User: How can an antibody Fv grip a site where exposed hydrophobic strands lie beside loops rich in glycine and aspartate? The target is a spike base protein of the RCAP_Rcc01079 family, from Alphaproteobacteria.

Target sequence: MKDKAIHISRHNGSPGENLWPITPSDDADLAFVTRGLYVGGDGDLMVIPWNGGELGDPVPIVGVLAGSLLPFRVARVLATGTTATNIVGID

Starting Fv: VH: EVKLEESGGGLVQPGGSMKLSCAASGFTFSKHWMDWVRQSPEKGLEWVAEILTKLRNYATNYAESVKGRFTISRDDSRSVVYLQMNNLKPEDTGIYYCTGQSFNYWGQGTTLTVSS VL: DIVLTQSPASLAVSLGQRATISCRASESITREAISYLNWFQQKAGQPPKFLIYAASFLASGVPARFSGSGSGTDFSLIIHPVEEDDTAVYFCQQVYSLPPTFGGGTKLEIK

This is the structural model for those sequences.
């Protein structure tokens, strides 16, 4: 698990210019550990944070406002507990 | 599947009042913002109002053109959002859409006509 | 308020060709690489349908022949190849600041 995020870590692309859509999944980590999340459709997020060594426990972020830009390092966005939509990962 | 159904539109004279309703299903209504957007040939699509969730104290915001005349409200137990419109003007004429989750879901609209 | 100006007001495109619709914002609606621009499709007698969020990301169920691009103040919706079902009016919308505002629309016809 730890080595997965390190091996997925950034190619030589510019910081903060890699954007990708996030489909919440209970079973799969994100292709990249985020440095931020954009939330276009309001709601709750259930995330697994990345803390530099191993995956943490799921953490709810409730009542996220539409248009929020959350500065979190996230390894997974769970389908269970996530009602927000239009989620974009920022690397 | 998400469904939004507006009702309550019709013909009203200037200065009159009308209340629109929007019944929602297919999503957790109480956890999401709701908006009203109207459409007319003259002004196109125009945002009217929003109402946030209980977590956000049901905070509301209004387009400047309707402030003081329109009131948005919601009933989470019935999954309904309302738009009370008072002191109606001809420029309020249009199709009124209920939208959910920051414009991801739209109803079919209900037509309001404000005319003598 | 942020004004969105769409161009052209209308266009006719042959089946299978490319349609390009422009939206210009009166001030930047991009923050930290995220552009706060949505696109909608509206067919006659129907409500708007959500197509694209954050300038370039397809909403669920939207075919890959739709794409969006741009940042800052200048944005484009591209439809390629254009199909008969694409006859509609297309609207951009900014959600950067209150009030959210819409462009005036672009009517696409398949000739």
């Amino acid at each position: 698990m730890k080595d997965k995020a390190i091996h997925i870590s950034r190619h030589n692309g510019s910081p903060g210019e890699n954007l990708w859509p996030i489909t919440p999944s209970d079973d799969a980590d994100l292709a990249f550990v985020t440095r931020g999340l954009y939330v276009g459709g309001d709601g709750d997020l259930m995330v697994i944070p990345w803390n530099g060594g191993e995956l943490g426990d799921p953490v709810p972020i409730v009542g996220v406002l539409a248009g929020s830009l959350l500065p979190f390092r996230v390894a997974r966005v769970l389908a269970t507990g996530t009602t927000a939509t239009n989620i974009v990962g920022i690397d | 599947e998400v469904k939004l159904e507006e009702s309550g539109g019709g013909l009203v004279q200037p200065g009159g009042s009308m209340k629109l309703s929007c019944a929602a299903s297919g999503f957790t209504f109480s956890k999401h913002w709701m908006d009203w957007v109207r459409q007319s040939p003259e002004k196109g699509l125009e945002w009217v109002a929003e109402i946030l969730t209980k977590l956000r104290n049901y905070a509301t915001n209004y387009a400047e053109s309707v402030k003081g005349r329109f009131t948005i409200s919601r009933d989470d137990s019935r999954s309904v959002v309302y738009l009370q419109m008072n002191n109606l003007k001809p420029e309020d004429t249009g199709i009124y859409y209920c939208t959910g989750q920051s414009f991801n879901y739209w109803g079919q609209g209900t037509t309001l006509t404000v005319s003598s | 308020d942020i004004v969105l100006t769409q161009s052209p007001a209308s266009l006719a495109v042959s089946l299978g060709q490319r349609a390009t619709i422009s939206c210009r914002a009166s001030e930047s609606i991009t923050r930290e690489a995220i552009s706060y621009l949505n696109w909608f499709q509206q067919k006659a007698g129907q409500p708007p349908k959500f197509l694209i969020y954050a300038a370039s990301f397809l909403a669920s169920g939207v075919p890959a022949r739709f794409s969006g691009s741009g940042s800052g103040t200048d944005f484009s919706l591209i439809i390629h190849p254009v199909e008969e079902d694409d006859t509609a009016v297309y609207f951009c919308q900014q959600v950067y600041s209150l009030p959210p505002t819409f462009g005036g629309g672009t009517k696409l016809e398949i000739k």

Advisor: It must cover nonpolar surface while replacing the hydrogen bonds that buried polar groups lose to water. All structures and outcomes here are computed predictions, not measurements. Numbering is sequential along each chain; binder residues are marked VH or VL, and unmarked ones are the target's.

User: VL Ile34 sits against Leu19, Tyr38, Leu69 and Ile90. What does VL Ile34→Tyr do?

Advisor: It is predicted to be very harmful, leaving no reliable binding pose. A bulky, hydroxyl-tipped ring probably fits this hydrophobic cluster poorly.

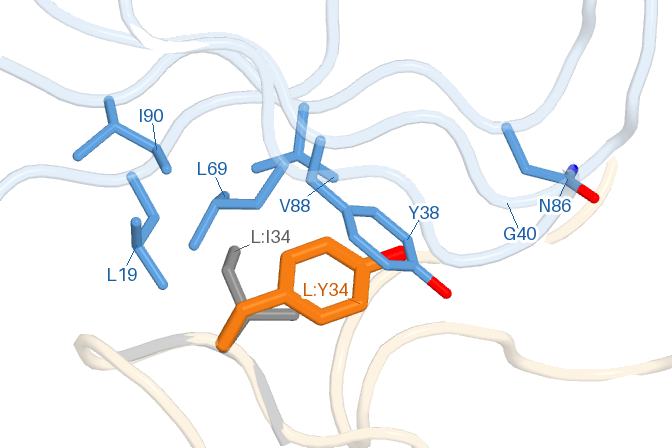
VL Ile34→Tyr overlaid on the parent pose near Leu19, Tyr38, Leu69 and Ile90, with the old side chain gray, the new one orange and target residues blue. Throughout, dashed lines are the polar contacts of just the one model drawn; only those that persist from model to model count as bonds in the text.

User: VH Asn104 hydrogen-bonds to Asn86, and VL Phe57 covers Leu19, Trp20, Pro21 and Val88. What about VH Asn104→Gln with VL Phe57→Leu?

Advisor: This variant is predicted to bind much more weakly, and its placement is uncertain. A longer amide or a lost ring could be responsible.

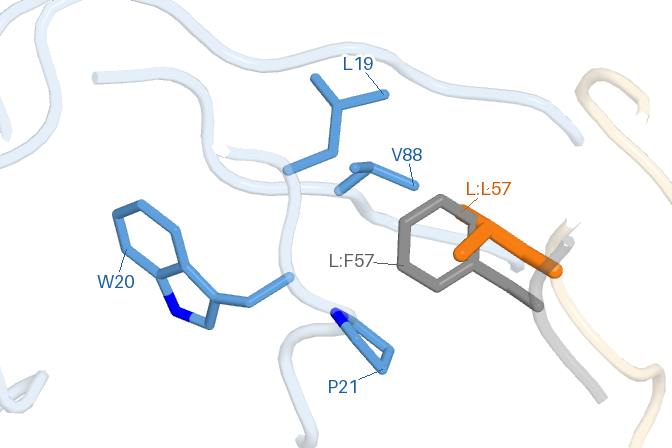
VL Phe57→Leu beside Leu19, Trp20, Pro21 and Val88.

User: VL Tyr36 lies against Tyr38 and Gly67, hydrogen-bonding to the latter's backbone. How does VL Tyr36→Trp with VL Phe57→Val fare?

Advisor: The pair is predicted to be very harmful, with no dependable pose. Tryptophan lacks the hydroxyl and valine covers less surface; either might matter.

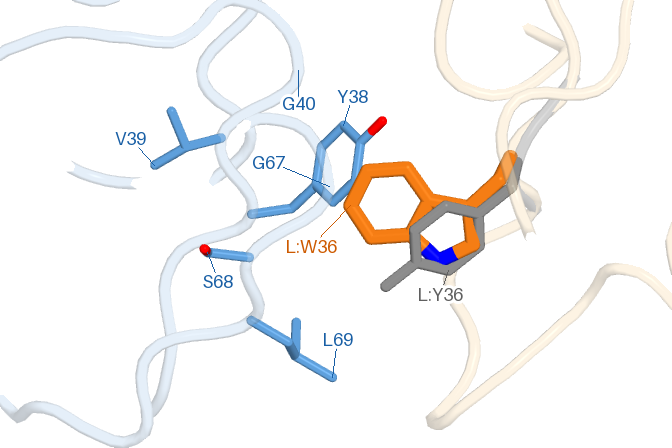
VL Tyr36→Trp overlaid on the parent pose near Tyr38, Gly67 and Leu69.

User: VL Tyr53, in the framework, rests on Asn86 and Val88. What about VL Tyr53→Asn with VH Asn104→Ala?

Advisor: Much weaker binding is predicted, without a settled pose. Both partners of Asn86 change, so their effects cannot be separated.

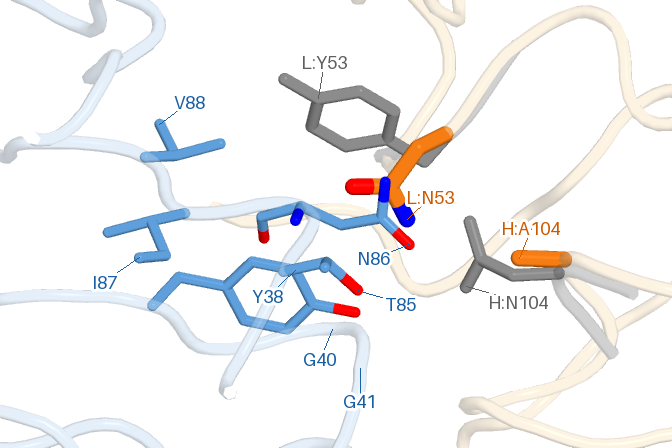
VL Tyr53→Asn and VH Asn104→Ala overlaid on the parent pose around Thr85, Asn86 and Val88.

User: VH Leu55 touches Val62. What happens with VH Leu55→Phe and VL Tyr53→Arg?

Advisor: Together they are predicted to be very harmful, and docking becomes unreliable. Extra bulk near Val62 or charge near Val88 could explain it.

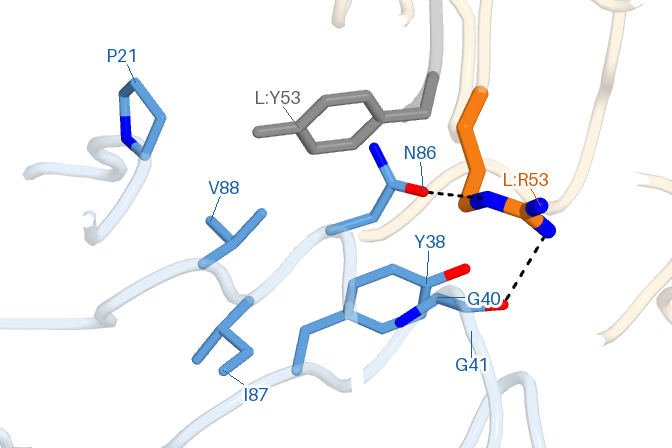
VL Tyr53→Arg near Tyr38, Asn86 and Val88.

User: And VH Leu55→Lys with VL Tyr53→Ser, at the same positions?

Advisor: This variant is predicted to bind far more weakly, with no convincing pose. Both substitutions plausibly sacrifice nonpolar contact with the target's valines.

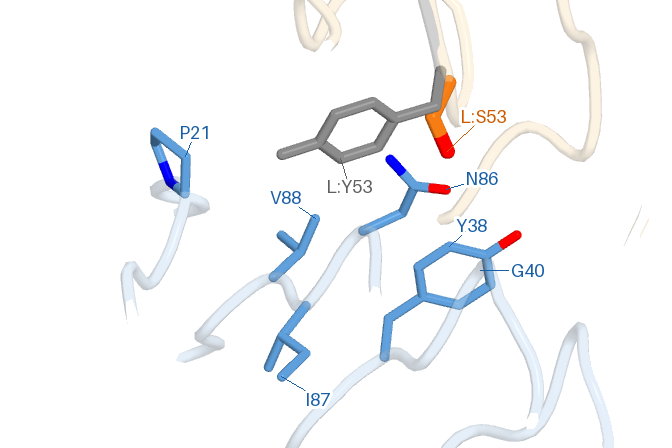
VL Tyr53→Ser near Tyr38, Asn86 and Val88.

User: What does VL Tyr53→Leu do alone?

Advisor: It is predicted to be very harmful, giving no trustworthy pose. Hydrophobicity alone seems insufficient against Asn86 and Val88; the flat ring or its hydroxyl probably matters.

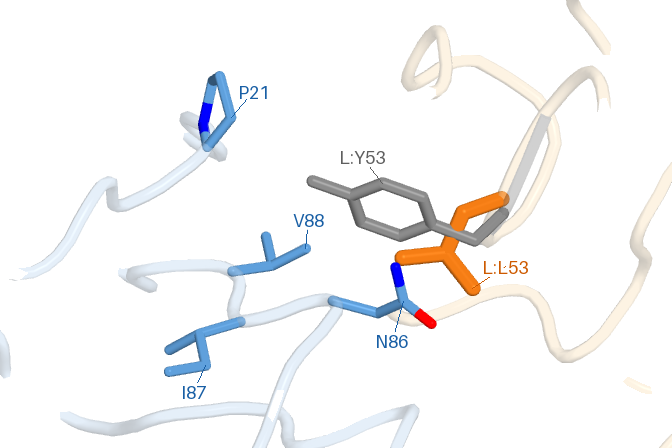
VL Tyr53→Leu overlaid on the parent pose near Pro21, Asn86 and Val88.

User: Neither VL Thr30 nor VL Ala59 touches the target consistently. What about VL Thr30→Asn with VL Ala59→Gln?

Advisor: The pair is predicted to be helpful, and this variant becomes the parent sequence. VL Gln59 hydrogen-bonds to Asn86, VH Asn104 switches from Asn86 to Thr85, and VL Ala33 meets Leu19. VL Asn30 makes no lasting contact. Glutamine's reach may explain the gain, though neither substitution is tested alone.

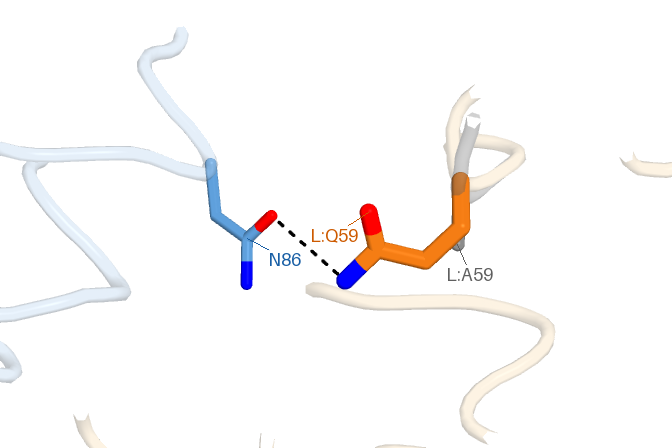
VL Ala59→Gln beside Asn86.

User: VH Ser102 hydrogen-bonds to Asp42. How does VH Ser102→Ile fare with VL Tyr36→Ser, at the Tyr38 and Gly67 contact?

Advisor: Far weaker binding is predicted, with the pose unresolved. Isoleucine cannot donate a side-chain hydrogen bond, and serine may fall short of Gly67.

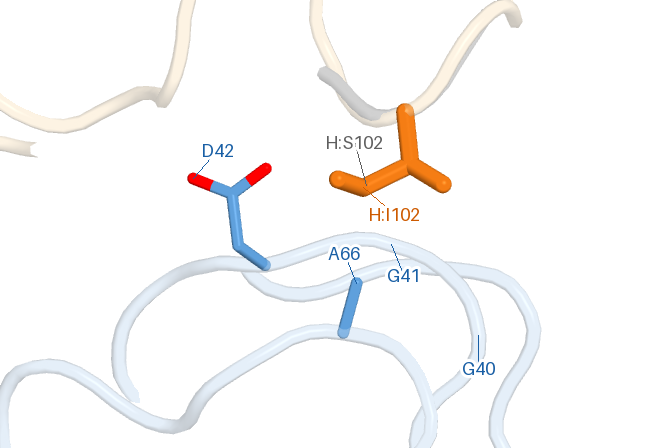
VH Ser102→Ile near Gly41, Asp42 and Ala66.

User: What about VH Ser102→Met with VL Phe57→Ile, at the Asp42 bond and the patch around Trp20?

Advisor: They are predicted to be very harmful. VH Met102 touches Ala66 but loses the Asp42 bond, while VL Ile57 keeps only Pro21. VH Asn104 returns to Asn86, and VL Ala33 leaves Leu19. The lost bond and the reduced coverage may both contribute.

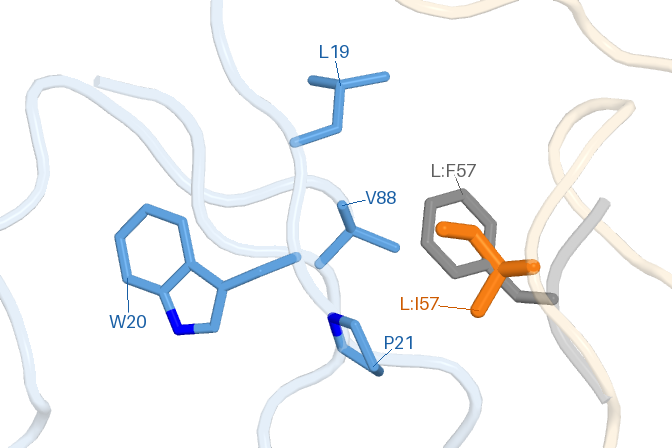
VL Phe57→Ile beside Leu19, Trp20, Pro21 and Val88.

User: What does VL Ile34→Lys do among Leu19, Tyr38, Leu69 and Ile90?

Advisor: The variant is predicted to bind much more weakly and finds no reliable pose. Like tyrosine, lysine puts a longer, polar-tipped side chain where compact hydrocarbon seems to fit.

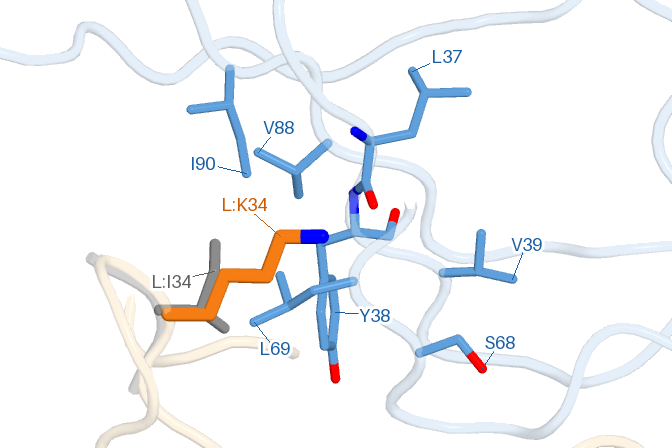
VL Ile34→Lys overlaid on the parent pose near Tyr38, Leu69 and Ile90.

User: And VL Tyr53→Arg by itself, against Asn86 and Val88?

Advisor: It is predicted to be very harmful even alone, leaving the pose uncertain. A flexible, charged side chain apparently cannot replace the ring.

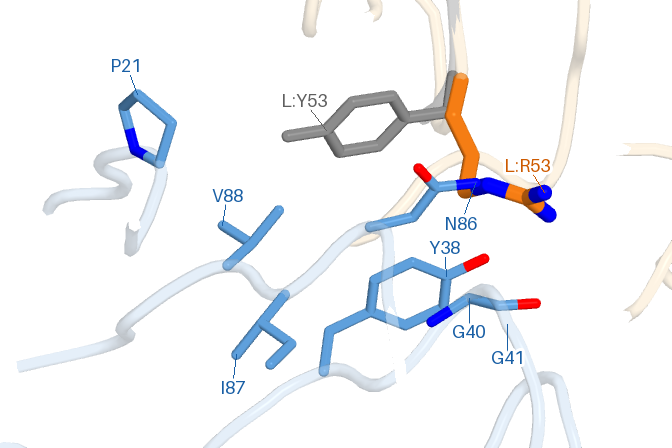
VL Tyr53→Arg overlaid on the parent pose near Tyr38, Asn86 and Val88.

User: What about VH Ser102→Thr, at the Asp42 hydrogen bond?

Advisor: This is predicted to be harmless but no better, so the parent sequence stays. VH Thr102 bonds to Asp42's side chain and backbone and touches Ala66, while VH Gln101 loses Gly41. The retained hydroxyl probably explains the tolerance.

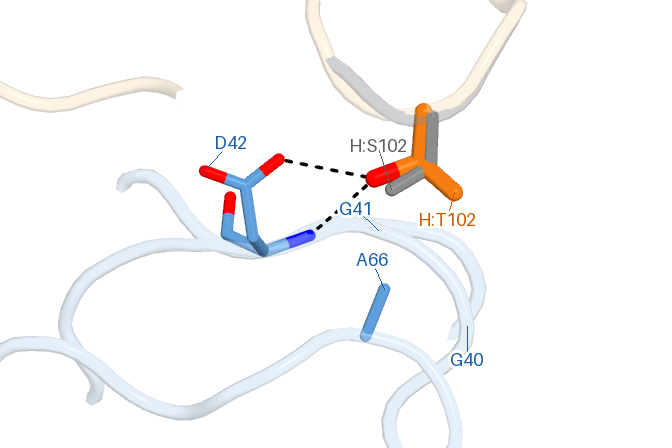
VH Ser102→Thr near Gly41, Asp42 and Ala66.

User: VL Glu32 lies near the similarly charged Glu17 in this parent sequence. What does VL Glu32→Val do?

Advisor: Predicted binding is about the same, and the substitution is not kept. Valine removes the charge and rests on Leu69, while VH Asn104 loses its Thr85 bond. Any repulsion from Glu17 may be minor.

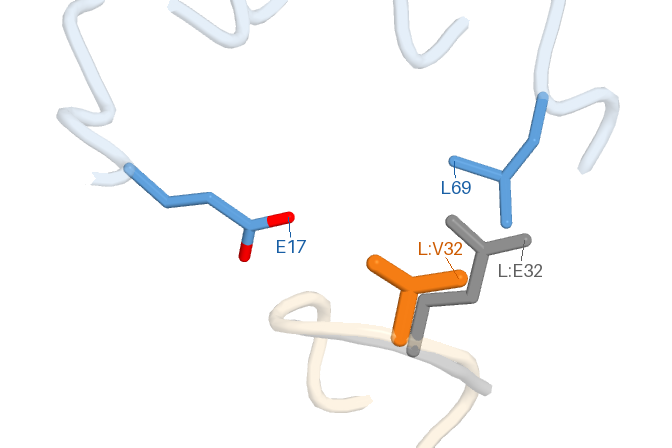
VL Glu32→Val near Glu17 and Leu69.

User: VH Arg56 hydrogen-bonds to the Gly63 backbone and lies against Leu65. What about VH Arg56→Val with VL Tyr53→Ile?

Advisor: The combination is predicted to be very harmful, with no credible pose. Losing the VL Tyr53 ring could suffice, so the arginine's importance remains unclear.

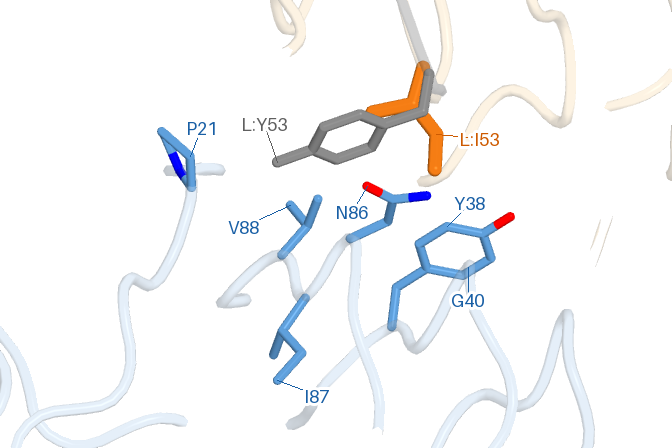
VL Tyr53→Ile near Tyr38, Asn86 and Val88.

User: VH Trp33 contacts Asp42, Leu65 and Ala66, and its backbone hydrogen-bonds to Asp42. What does VH Trp33→Glu do?

Advisor: The variant is predicted to bind more tightly and becomes the parent sequence. Glutamate keeps the backbone bond and Asp42 contact, but gives up Leu65 and Ala66 and brings like charges together. The VH His32 bond to Asp42's side chain and the VH Asn104 bond to Thr85 also disappear. These contacts do not explain the gain.

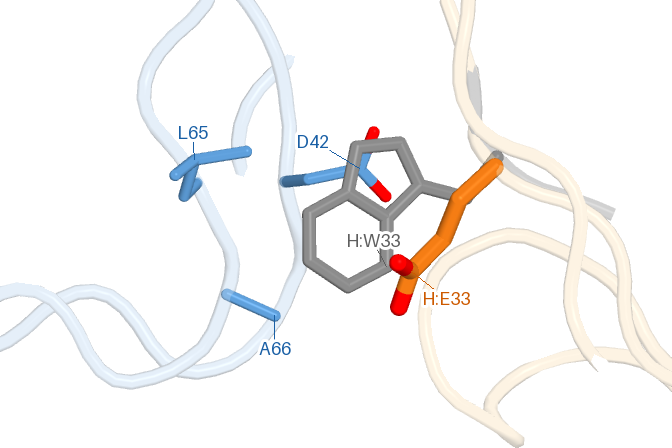
VH Trp33→Glu near Asp42, Leu65 and Ala66.

User: VH Asn104 now bonds to Asn86, and VL Tyr36 still meets Tyr38 and Gly67. How does VH Asn104→Ser with VL Tyr36→Lys fare?

Advisor: The pair is predicted to be harmful. VL Lys36 preserves tyrosine's contacts, including the Gly67 backbone bond, but VH Ser104 only grazes Thr85 and Asn86. Hydrogen bonds gained from VH His32 to Asp42 and VH Glu33 to Ala66 apparently do not compensate. Either the lost amide or the lost ring could be the cause.

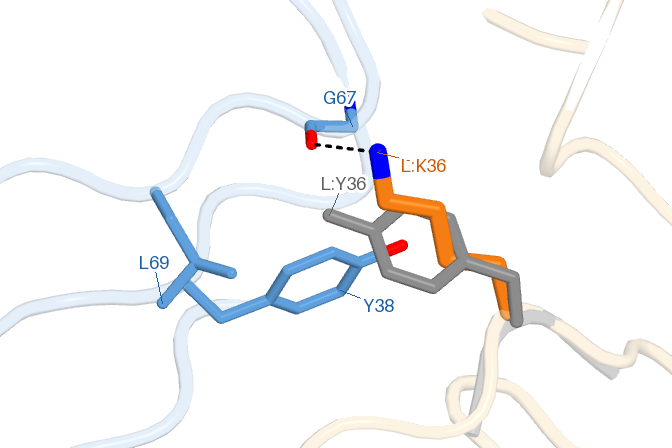
VL Tyr36→Lys near Tyr38, Gly67 and Leu69.

User: VL Arg31 just brushes Leu69. What about VL Arg31→Gly?

Advisor: Weaker binding is predicted. Glycine makes no stable contact, VL Ala33 loses Leu19, and VL Ile34 loses Leu69 and Ile90. Added flexibility may unsettle the loop that presents them.

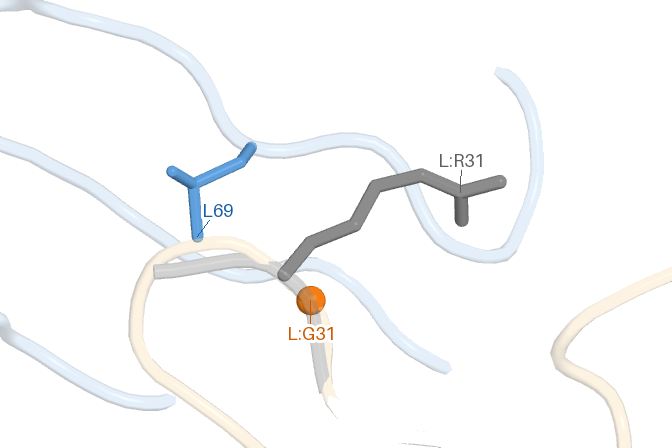
VL Arg31→Gly near Leu69.

User: Which design is best overall, and what does this target want?

Advisor: The best carries VL Thr30→Asn, VL Ala59→Gln and VH Trp33→Glu. It is predicted to bind much more tightly than the starting Fv, with moderate confidence in the modelled interface.

Final sequence: VH: EVKLEESGGGLVQPGGSMKLSCAASGFTFSKHEMDWVRQSPEKGLEWVAEILTKLRNYATNYAESVKGRFTISRDDSRSVVYLQMNNLKPEDTGIYYCTGQSFNYWGQGTTLTVSS VL: DIVLTQSPASLAVSLGQRATISCRASESINREAISYLNWFQQKAGQPPKFLIYAASFLQSGVPARFSGSGSGTDFSLIIHPVEEDDTAVYFCQQVYSLPPTFGGGTKLEIK

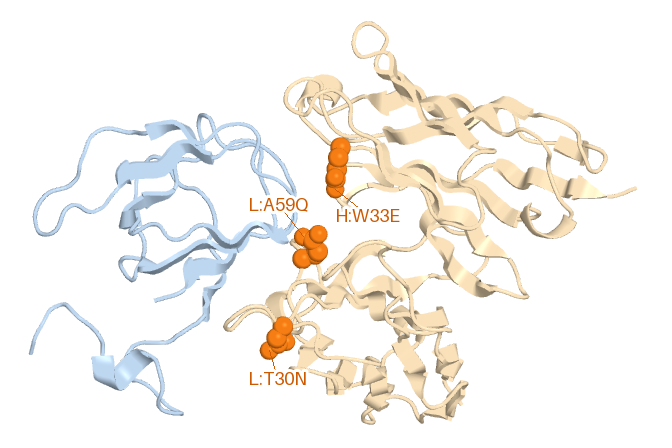
The final complex, with the target pale blue, the binder pale orange and substituted side chains as orange spheres.

On the strands, the predictions favor compact, nonpolar isoleucine at VL 34 and tyrosine at VL 53 over Asn86 and Val88. They also appear to favor phenylalanine at VL 57 and tyrosine at VL 36, though these change only in pairs.

On the loops, they favor a small hydroxyl side chain at VH 102 for Asp42, and probably amides at VH 104 and VL 59 for Asn86. Glutamate is preferred to tryptophan at VH 33, for unclear reasons. The VH Lys31 salt bridge to Asp44 and the backbone bonds from VH His32 and VH Gln101 persist but are untested.

The predictions argue against long, polar-tipped side chains at VL 34, removing the ring at VL 53, and glycine at VL 31, where it may loosen the loop covering the target's hydrophobic patch.